# A nanobody against an acidic loop

An exposed, acidic loop is an awkward thing to bind. Its carboxylates and backbone groups are already well served by water, so a binder must replace the hydrogen bonds it displaces while finding enough nonpolar surface to bury. Here that problem is posed by a DUF1990 domain-containing protein from Algoriphagus, and the binder is a nanobody.

Target: MSTSTPAQELEHSSAYSQMNSICYSESDPDYHVHFEKYEYDQSIDEVWKAYVEIDPERAWSGKMIHFNQLYSRETGEEVFPGEVYLDGMGVGQVIILNLHVFGGAIKLTVGHEVMDVDADKRLIRTCYLENSKSEGSQFIRFKTLANGKTEVSHKTFYRSGSWFRDKIIYPYFHTKAINEFHGNVRKAILENS

Starting nanobody: QVQLVESGGGSVQPGGSLRLSCVVSGYILSIYYRGWFRQVPGKGLEWVSGIYKFRGEQYYADSVKGRFTISQDNAKNTVYLQMNSLKPEDTAMYYCAALMYKYRKGSRERYWGKGTQVTVSS

Modelled complex:
């Protein structure tokens, strides 16, 4: 009887609590580079806030990307589809996505971990979780342009150990995936303005 | 205090069907989302499905989409999981969960039932 799980608590550990992130290292020359930019009419403060505060399911849901869950290493909190999470992006958050490729004929699970959220530098950095087919880091940087618009750049250092995947497959699908992510944030910004 | 009681588990052959029920009682006014999770002994907890209390929006894990249907009867404070085309890999303890919004803090609190066993074997 004392071994039964209480109605308000269930003992478990996340499948992702023991998985490591594999980050880009400047000392390793074997990484490929992918780069995209996005522009917004809104101020850097407004754009930054939208990226940091957006519900992760909303940010990571589209035709290709499907939010699976968020796991926080710092709090142990788990967030699943439909649960709406507005507490903001934080270091140690592991974001798991299901990618639907070729109209869903192929489904892949990928993971990222938030490694930096630096408001002073206007930098968000994530690293691929070890369950992903690729390893490396994503750098999302924010700056104010001379015309007053905000530029968000997304630079990814990546590798998978397969030339064909790195040169042919990855750039195409990565572009599609991050376009969905940034497009979702843009929609959120426009709804609030 | 929120209490969740699951029922409807049992044994079934591959291809069969089962319907799980979860009755939620107690302080239910702040509950906005209910769902189902499952666990195989020695494995991590897996989210299966969820439903938004007020608008009824339904969510499914890829592994069950097209085979499982979540539904609710809010007059009875009950959530259902219709499981069709069951496979041996669906064998697990199934837990109902309810998600409560905490007004003062804007945080979330999850409550669990005791679970109901589903076994799919030939």
């Amino acid at each position: 009887m004392s071994t039964s799980t209480p109605a308000q608590e269930l003992e478990h550990s996340s499948a992702y609590s023991q998985m490591n992130s594999i980050c880009y290292s400047e000392s390793d020359p074997d990484y490929h580079v992918h780069f995209e930019k996005y522009e917004y009419d809104q101020s850097i403060d407004e754009v930054w806030k939208a990226y940091v505060e957006i519900d992760p399911e909303r940010a990571w849901s589209g035709k290709m990307i499907h939010f699976n869950q968020l796991y926080s290493r710092e709090t142990g909190e788990e967030v699943f589809p439909g649960e709406v999470y507005l507490d903001g992006m934080g270091v140690g958050q592991v974001i798991i996505l299901n990618l639907h490729v070729f109209g869903g004929a192929i489904k892949l699970t990928v993971g990222h971990e938030v490694m930096d959220v630096d408001a002073d530098k206007r930098l968000i950095r994530t690293c691929y979780l070890e369950n992903s087919k690729s390893e490396g880091s994503q750098f999302i940087r924010f700056k104010t342009l001379a015309n007053g618009k905000t530029e968000v750049s997304h630079k990814t250092f990546y590798r998978s150990g397969s030339w064909f995947r790195d040169k042919i497959i990855y750039p195409y699908f990565h572009t599609k995936a991050i376009n969905e992510f940034h497009g979702n944030v843009r929609k959120a910004i426009l709804e609030n303005s | 205090q929120v209490q969740l009681v699951e029922s409807g588990g049992g044994s079934v052959q591959p291809g069969g069907s089962l319907r799980l029920s979860c009755v939620v009682s107690g302080y239910i006014l702040s509950i906005y989302y209910r769902g189902w999770f499952r666990q195989v002994p020695g494995k991590g907890l897996e989210w299966v499905s969820g439903i938004y209390k007020f608008r009824g929006e339904q969510y499914y894990a890829d592994s069950v989409k097209g085979r499982f249907t979540i539904s609710q009867d809010n007059a009875k404070n009950t959530v259902y999981l219709q499981m069709n085309s069951l496979k041996p890999e669906d064998t697990a303890m199934y837990y109902c969960a309810a998600l409560m919004y905490k007004y003062r803090k804007g945080s979330r609190e999850r409550y669990w039932g005791k679970g109901t066993q589903v076994t799919v074997s030939s």

Numbering is sequential along each chain, without an antibody scheme. All structures and binding effects here are computed, and none is an experimental result.

The site centers on the target's E77 to D87, a stretch running from strand into loop. At the start, binder Y32, Y33, F37, W47, Y59, L99, R108 and R110 meet this stretch, while L45, Y95, Y111 and W112 lie against the target's N-terminal segment.

## The rim of the central loop

Trial 1 combines Y32H, Y33K and L99F. The predicted association is strongly disfavored relative to the starting design, and no reliable pose emerges. Binder Y32 and Y33 originally hydrogen-bond to the backbone of target E83 and P81, and L99 rests on E83. All three touch the same short turn, so their effects cannot be separated.

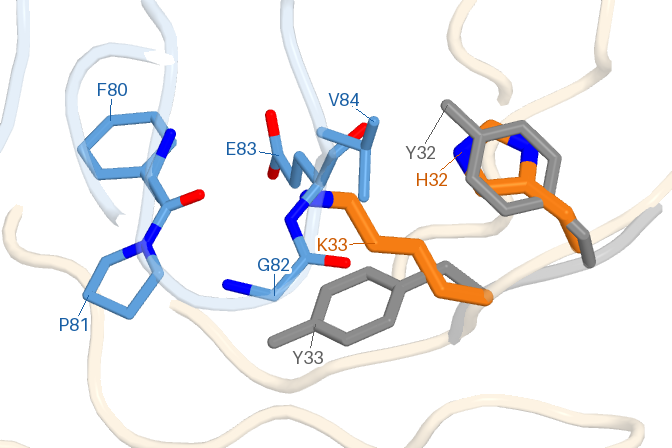
Y33K and Y32H are overlaid on the earlier pose near target F80 to V84, with old side chains gray, new ones orange and target residues blue. Here and below, any dashes link polar atoms that lie close in one sampled model; the text counts only contacts that most of the models share.

Trial 2 pairs Y32F with R110F. Affinity probably sinks far below the best design so far, and the binder cannot be placed with confidence. Binder R110 normally hydrogen-bonds to target E78's backbone, lies against F80 and forms a salt bridge with E83. Phenylalanine could supply the packing but neither polar interaction, and at position 32 it lacks the hydrogen-bonding hydroxyl.

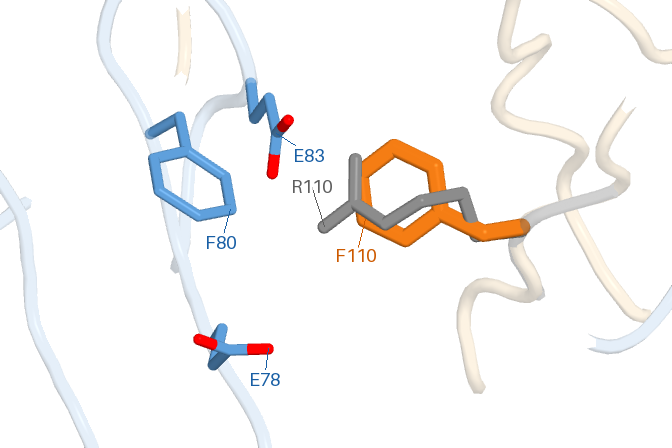
R110F is overlaid on the earlier pose beside target E78, F80 and E83.

Trial 3 makes Y59E and Y111F. Against the best design so far, these are predicted to leave a much poorer binder, without a dependable pose. Binder Y59 covers target P81 and G82, and Y111 touches Q8. Trading a ring for a carboxylate on an acidic surface seems the likelier cause, though it is not isolated.

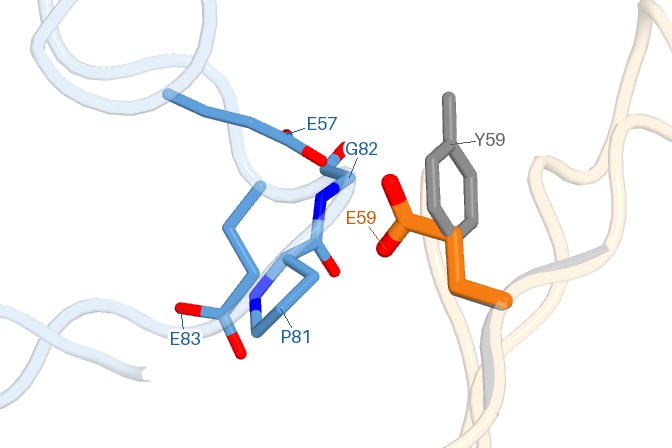
Y59E is overlaid on the earlier pose near target E57, P81, G82 and E83.

## CDR2, CDR3 and the edges of the site

Trial 4 introduces Y52R and L99I. The computed strength of binding grows greatly. In CDR2, Y52 only grazes target G82 and V84, whereas R52 hydrogen-bonds to the G82 backbone. I99 sits on target E83 as leucine did. The new bond is a plausible explanation, since a long, flexible donor suits an exposed carbonyl. Both mutations are carried forward.

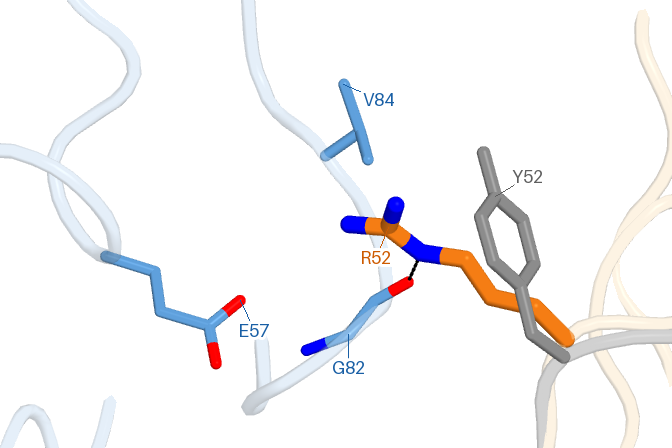
Y52R is shown with target E57, G82 and V84.

Trial 5 makes K53I, S107R and E109Q. The modelled association is favored over the best design so far. None of these positions holds a steady target contact before or after, although binder W112 gains packing on target E9. A more positive CDR3 may suit the acidic site, but the contacts offer little explanation. All three mutations are kept.

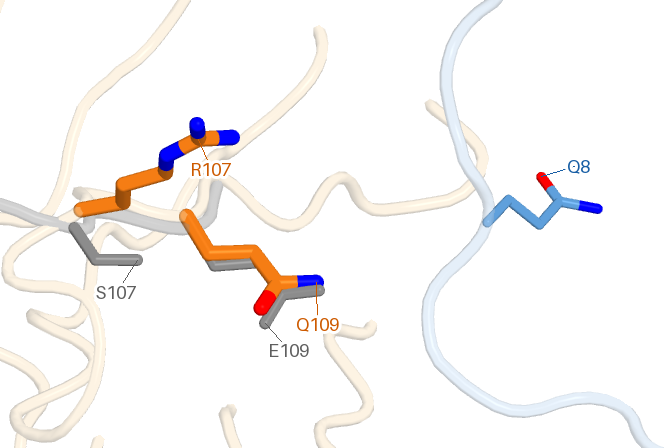
S107R and E109Q appear with target Q8.

Trial 6 combines Y101V, K102D and G106R in CDR3. Predicted affinity stays about level with the best design so far. V101 gains packing on target L86, R106 hydrogen-bonds to that residue's backbone, and position 102 makes no steady contact in either form. New contacts need not bring a net gain, and the mutations are dropped.

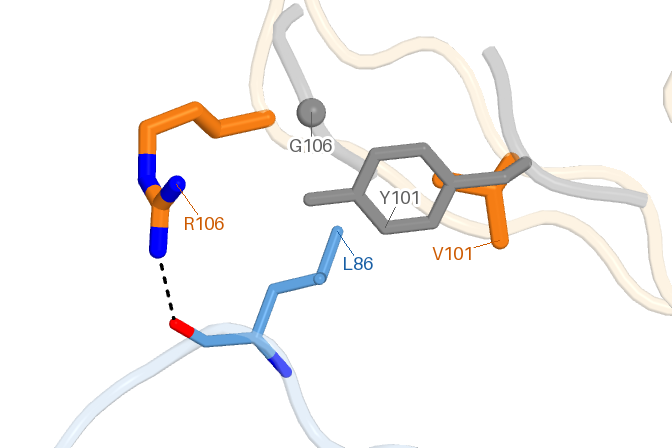
G106R and Y101V are shown beside target L86.

Trial 7 makes Y59F and I99M. Against the best design so far, the pair is predicted to give a better binder. F59 covers target P81 and G82 as tyrosine did, while M99 withdraws to a glancing contact with E83. Elsewhere, binder R52 forms a salt bridge with target E57 and K102 with D87, while R108 loses its bridge to E83 and packs against Y85. The benefit may lie in this rearrangement. Both mutations are carried forward.

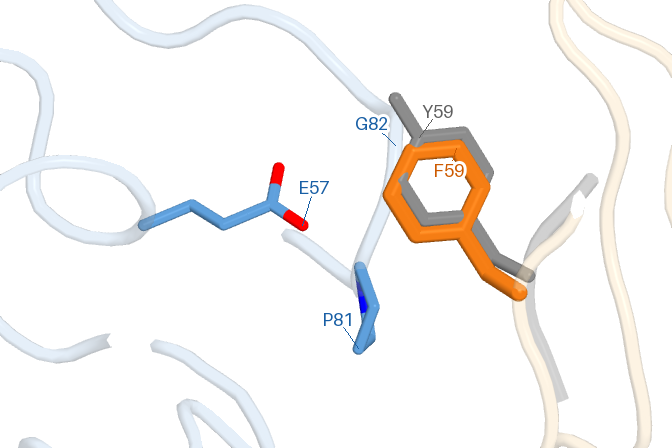
Y59F is shown with target E57, P81 and G82.

Trial 8 pairs L29D with Q58T. The expected strength of binding is essentially unchanged. Neither position engages the target steadily, before or after, which probably explains why even a new negative charge is tolerated. Neither mutation is kept.

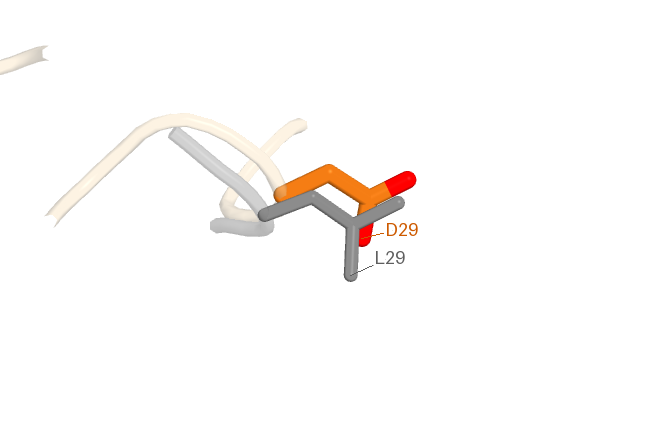
L29D is shown, with no target residue close enough to draw.

## CDR1 and the charged partners of the loop

Trial 9 makes Y32D and F59Y. The predicted association is disfavored relative to the best design so far. Binder Y32 now lies against target E83 and hydrogen-bonds to the V84 backbone, but the short, acidic D32 holds neither contact. Y59 still covers target P81 and G82. The pose shifts, and binder R52 loses its bonds to target E57 and G82, as K102 does to D87.

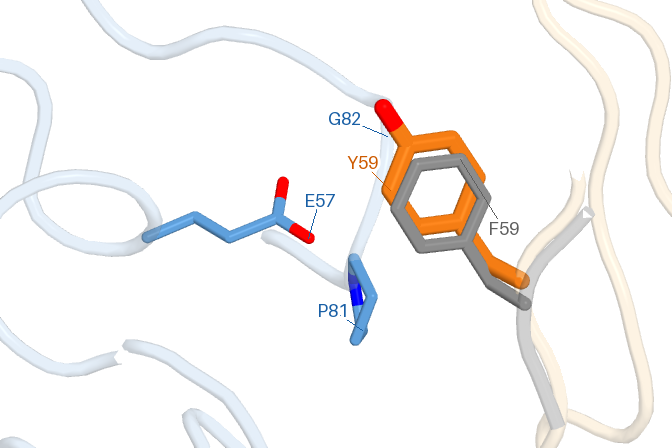
F59Y appears with target E57, P81 and G82.

Trial 10 combines Y33S and R108D. Affinity probably falls far below the best design so far. S33 hydrogen-bonds to target G82's backbone but gives up the tyrosine's bond to P81 and its packing across P81 to E83. Binder R108 bridges target E77 and D87, whereas D108 merely brushes V84, and charge repulsion is a likely cost. The pose shifts, K102 loses its bridge, and new contacts from binder residues 105 to 107 do not compensate.

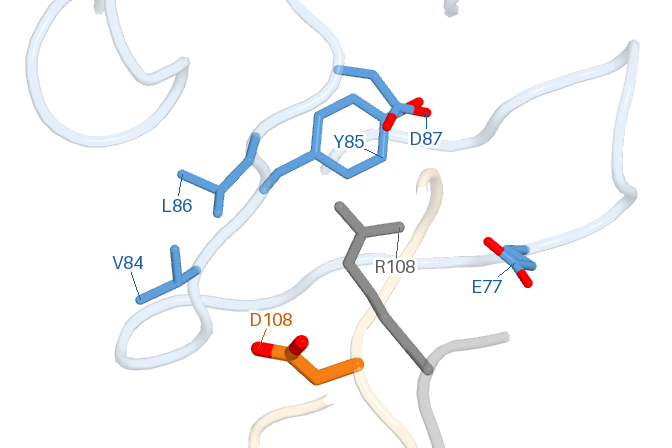
R108D is shown with target E77 and V84 to D87.

Trial 11 pairs Y33S with K102D. Against the best design so far, this is predicted to leave a poorer binder. S33 again exchanges broad packing for a bond to target G82, and D102 cannot bridge to D87. With Y33S common to both, the larger loss in trial 10 suggests that a positive charge matters more at 108 than at 102.

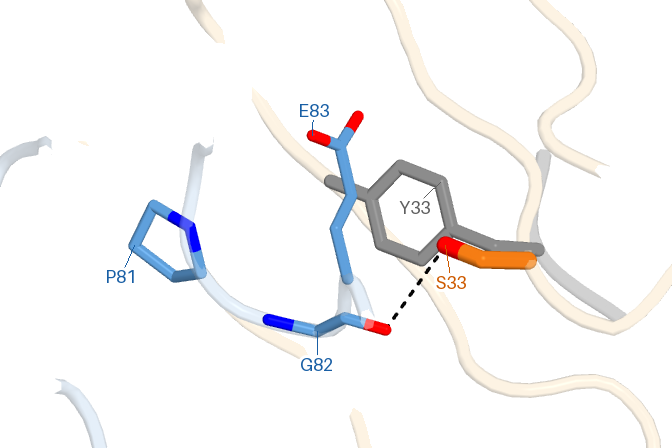
Y33S is shown against target P81, G82 and E83.

## The central loop and its surroundings

Trial 12 makes R52Y, R110N and Y111H. The computed strength of binding shrinks sharply, and no trustworthy pose is found. The mutations remove the arginine that engages target E57 and G82, the arginine that engages E78, F80 and E83, and the tyrosine on Q8. Losing positive charge on both sides of the loop is a plausible cause.

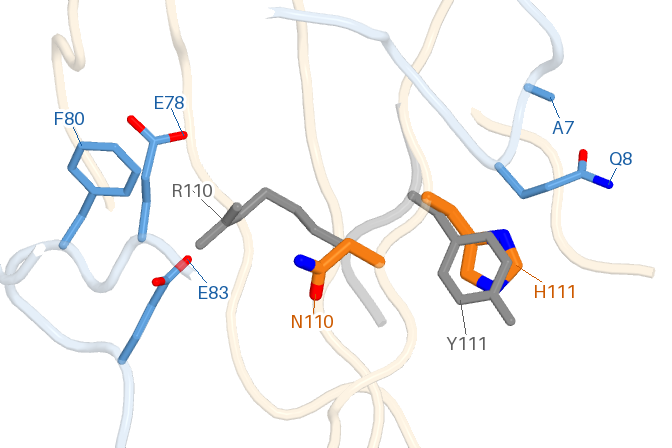
R110N and Y111H are overlaid on the earlier pose near target A7, Q8, E78, F80 and E83.

Trial 13 combines I31V and G106R. The modelled association is on par with the best design so far. Neither position makes a steady contact in either form. Binder Y32 switches its backbone partner from target V84 to E83, and the bridges from R52 to target E57 and from K102 to D87 disappear, so these bridges seem dispensable. The mutations are not retained.

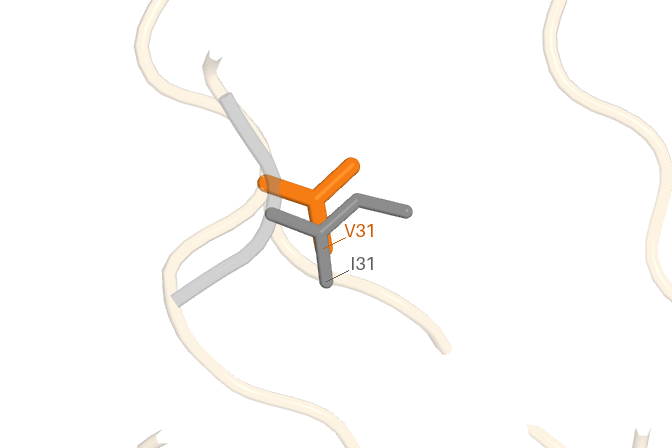
I31V is shown, with no target residue within drawing distance.

Trial 14 makes F59V and R110I. Affinity probably drops far below the best design so far, with no credible pose. Valine offers less surface than a ring for covering target P81 and G82, and isoleucine cannot bond to target E78 or E83. Either loss could be responsible.

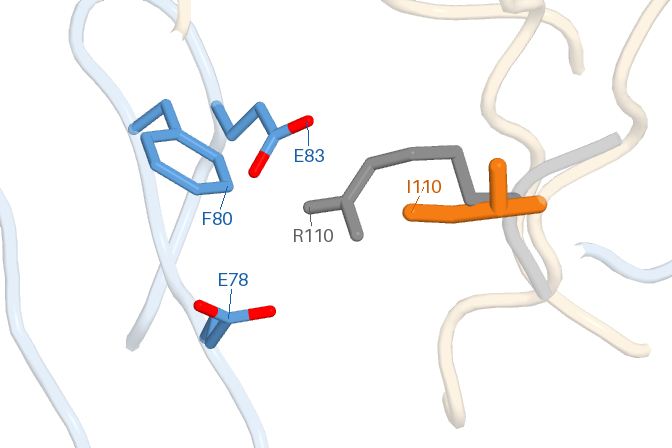
R110I is overlaid on the earlier pose beside target E78, F80 and E83.

Trial 15 combines L29D, F54R and F59Y. Against the best design so far, they are predicted to leave binding about the same, and they are dropped. Positions 29 and 54 stay out of steady contact, and Y59 preserves the packing on target P81 and G82, though binder R52 loses its bridge to E57. Either ring seems acceptable at 59, which points to Y32D as the main liability in trial 9.

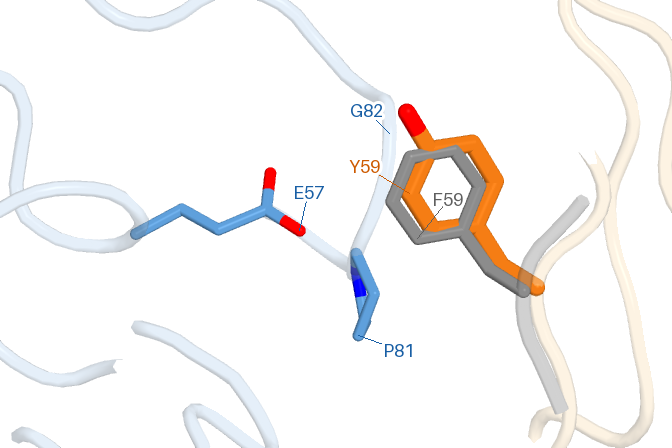
F59Y is drawn alongside target E57, P81 and G82.

Trial 16 makes Y32M, R107Y and Q109A. The expected strength of binding shrinks greatly, and the pose becomes uncertain. Binder R107 only skims target T75 and E77, and Q109 skims Q8 and E9. Suspicion therefore falls on M32, which lacks the ring and hydroxyl that meet target E83 and V84, although the lost charge at 107 may contribute.

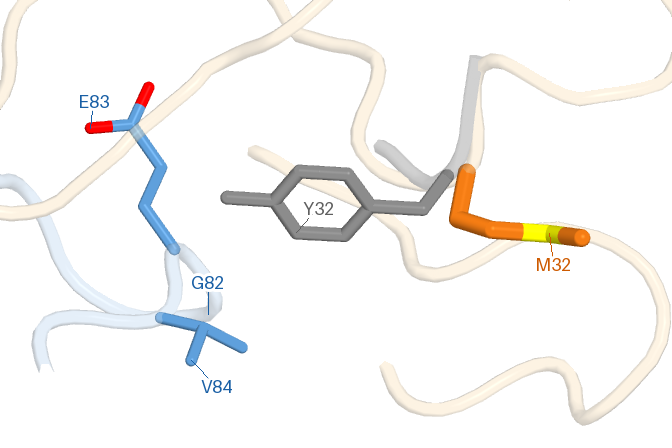
Y32M is overlaid on the earlier pose near target G82, E83 and V84.

Trial 17 pairs F59L with R110H. The predicted association is heavily disfavored relative to the best design so far, and the binder finds no convincing placement. Leucine lacks a flat face for target P81 and G82. Histidine, shorter than arginine and mostly neutral, is probably unable to reproduce the bonds to target E78 and E83.

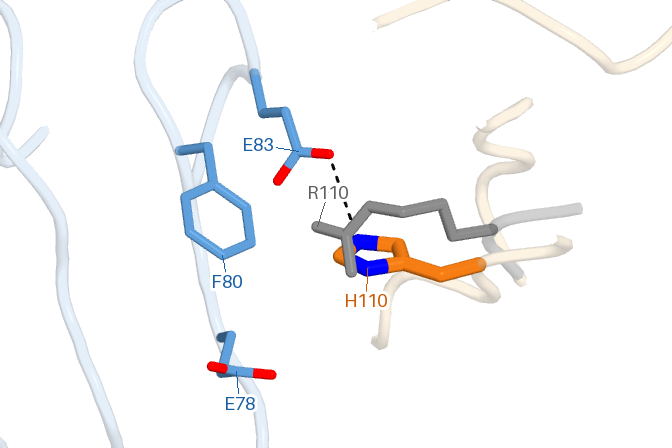
R110H is shown with target E78, F80 and E83.

Trial 18 makes Y32N and R107V. Affinity probably sinks below the best design so far. N32 loses the contacts with target E83 and V84, V107 loses the light touch on T75 and E77, and binder K102's bridge to D87 goes too. Asparagine can hydrogen-bond, so the result suggests that position 32 also needs reach and bulk.

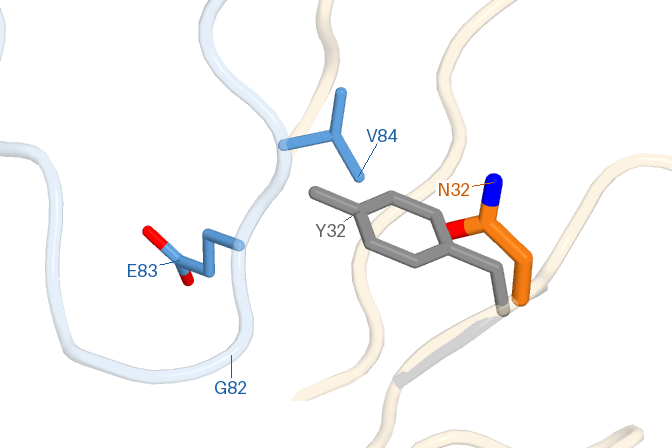
Y32N is shown with target G82, E83 and V84.

## What this target wants

The best design overall comes from trial 7. It differs from the start by Y52R, K53I, Y59F, L99M, S107R and E109Q, has a confidently modelled interface, and is predicted to bind far better.

Final nanobody: QVQLVESGGGSVQPGGSLRLSCVVSGYILSIYYRGWFRQVPGKGLEWVSGIRIFRGEQFYADSVKGRFTISQDNAKNTVYLQMNSLKPEDTAMYYCAAMMYKYRKGRRQRYWGKGTQVTVSS

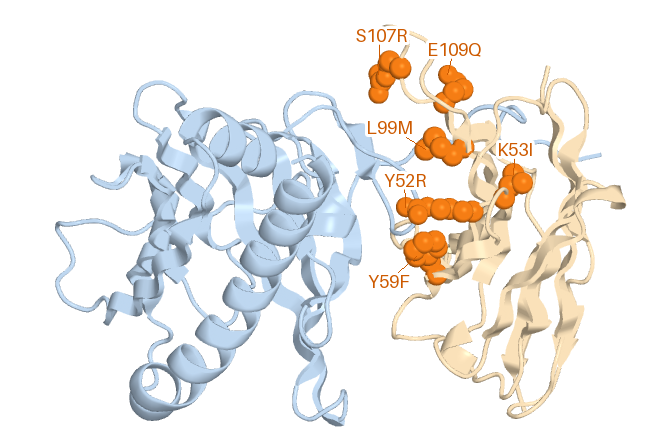
The final complex shows the target in pale blue, the binder in pale orange and side chains that differ from the start as orange spheres.

Because mutations always come in groups, individual preferences remain inferences. The predictions favor aromatic cover over the target's P81 to V84: tyrosines at binder positions 32 and 33, whose hydroxyls can reach the backbone, and phenylalanine or tyrosine at 59. Around that cover they favor arginines, with R52 at the target's G82 backbone, R108 between E77 and D87, and R110 across E78, F80 and E83.

The framework contacts go untested but remain in the final model: binder F37 and W47 on target F80, L45 and Y95 on L10, W112 on the A7 backbone, and D62 at N98 and H100.

The predictions disfavor replacing either CDR1 tyrosine, removing the ring at 59, substituting R110, or placing acids at 32, 59 or 108. Peripheral binder positions such as 29, 31, 54, 58 and 106 appear tolerant but offer no evident gain.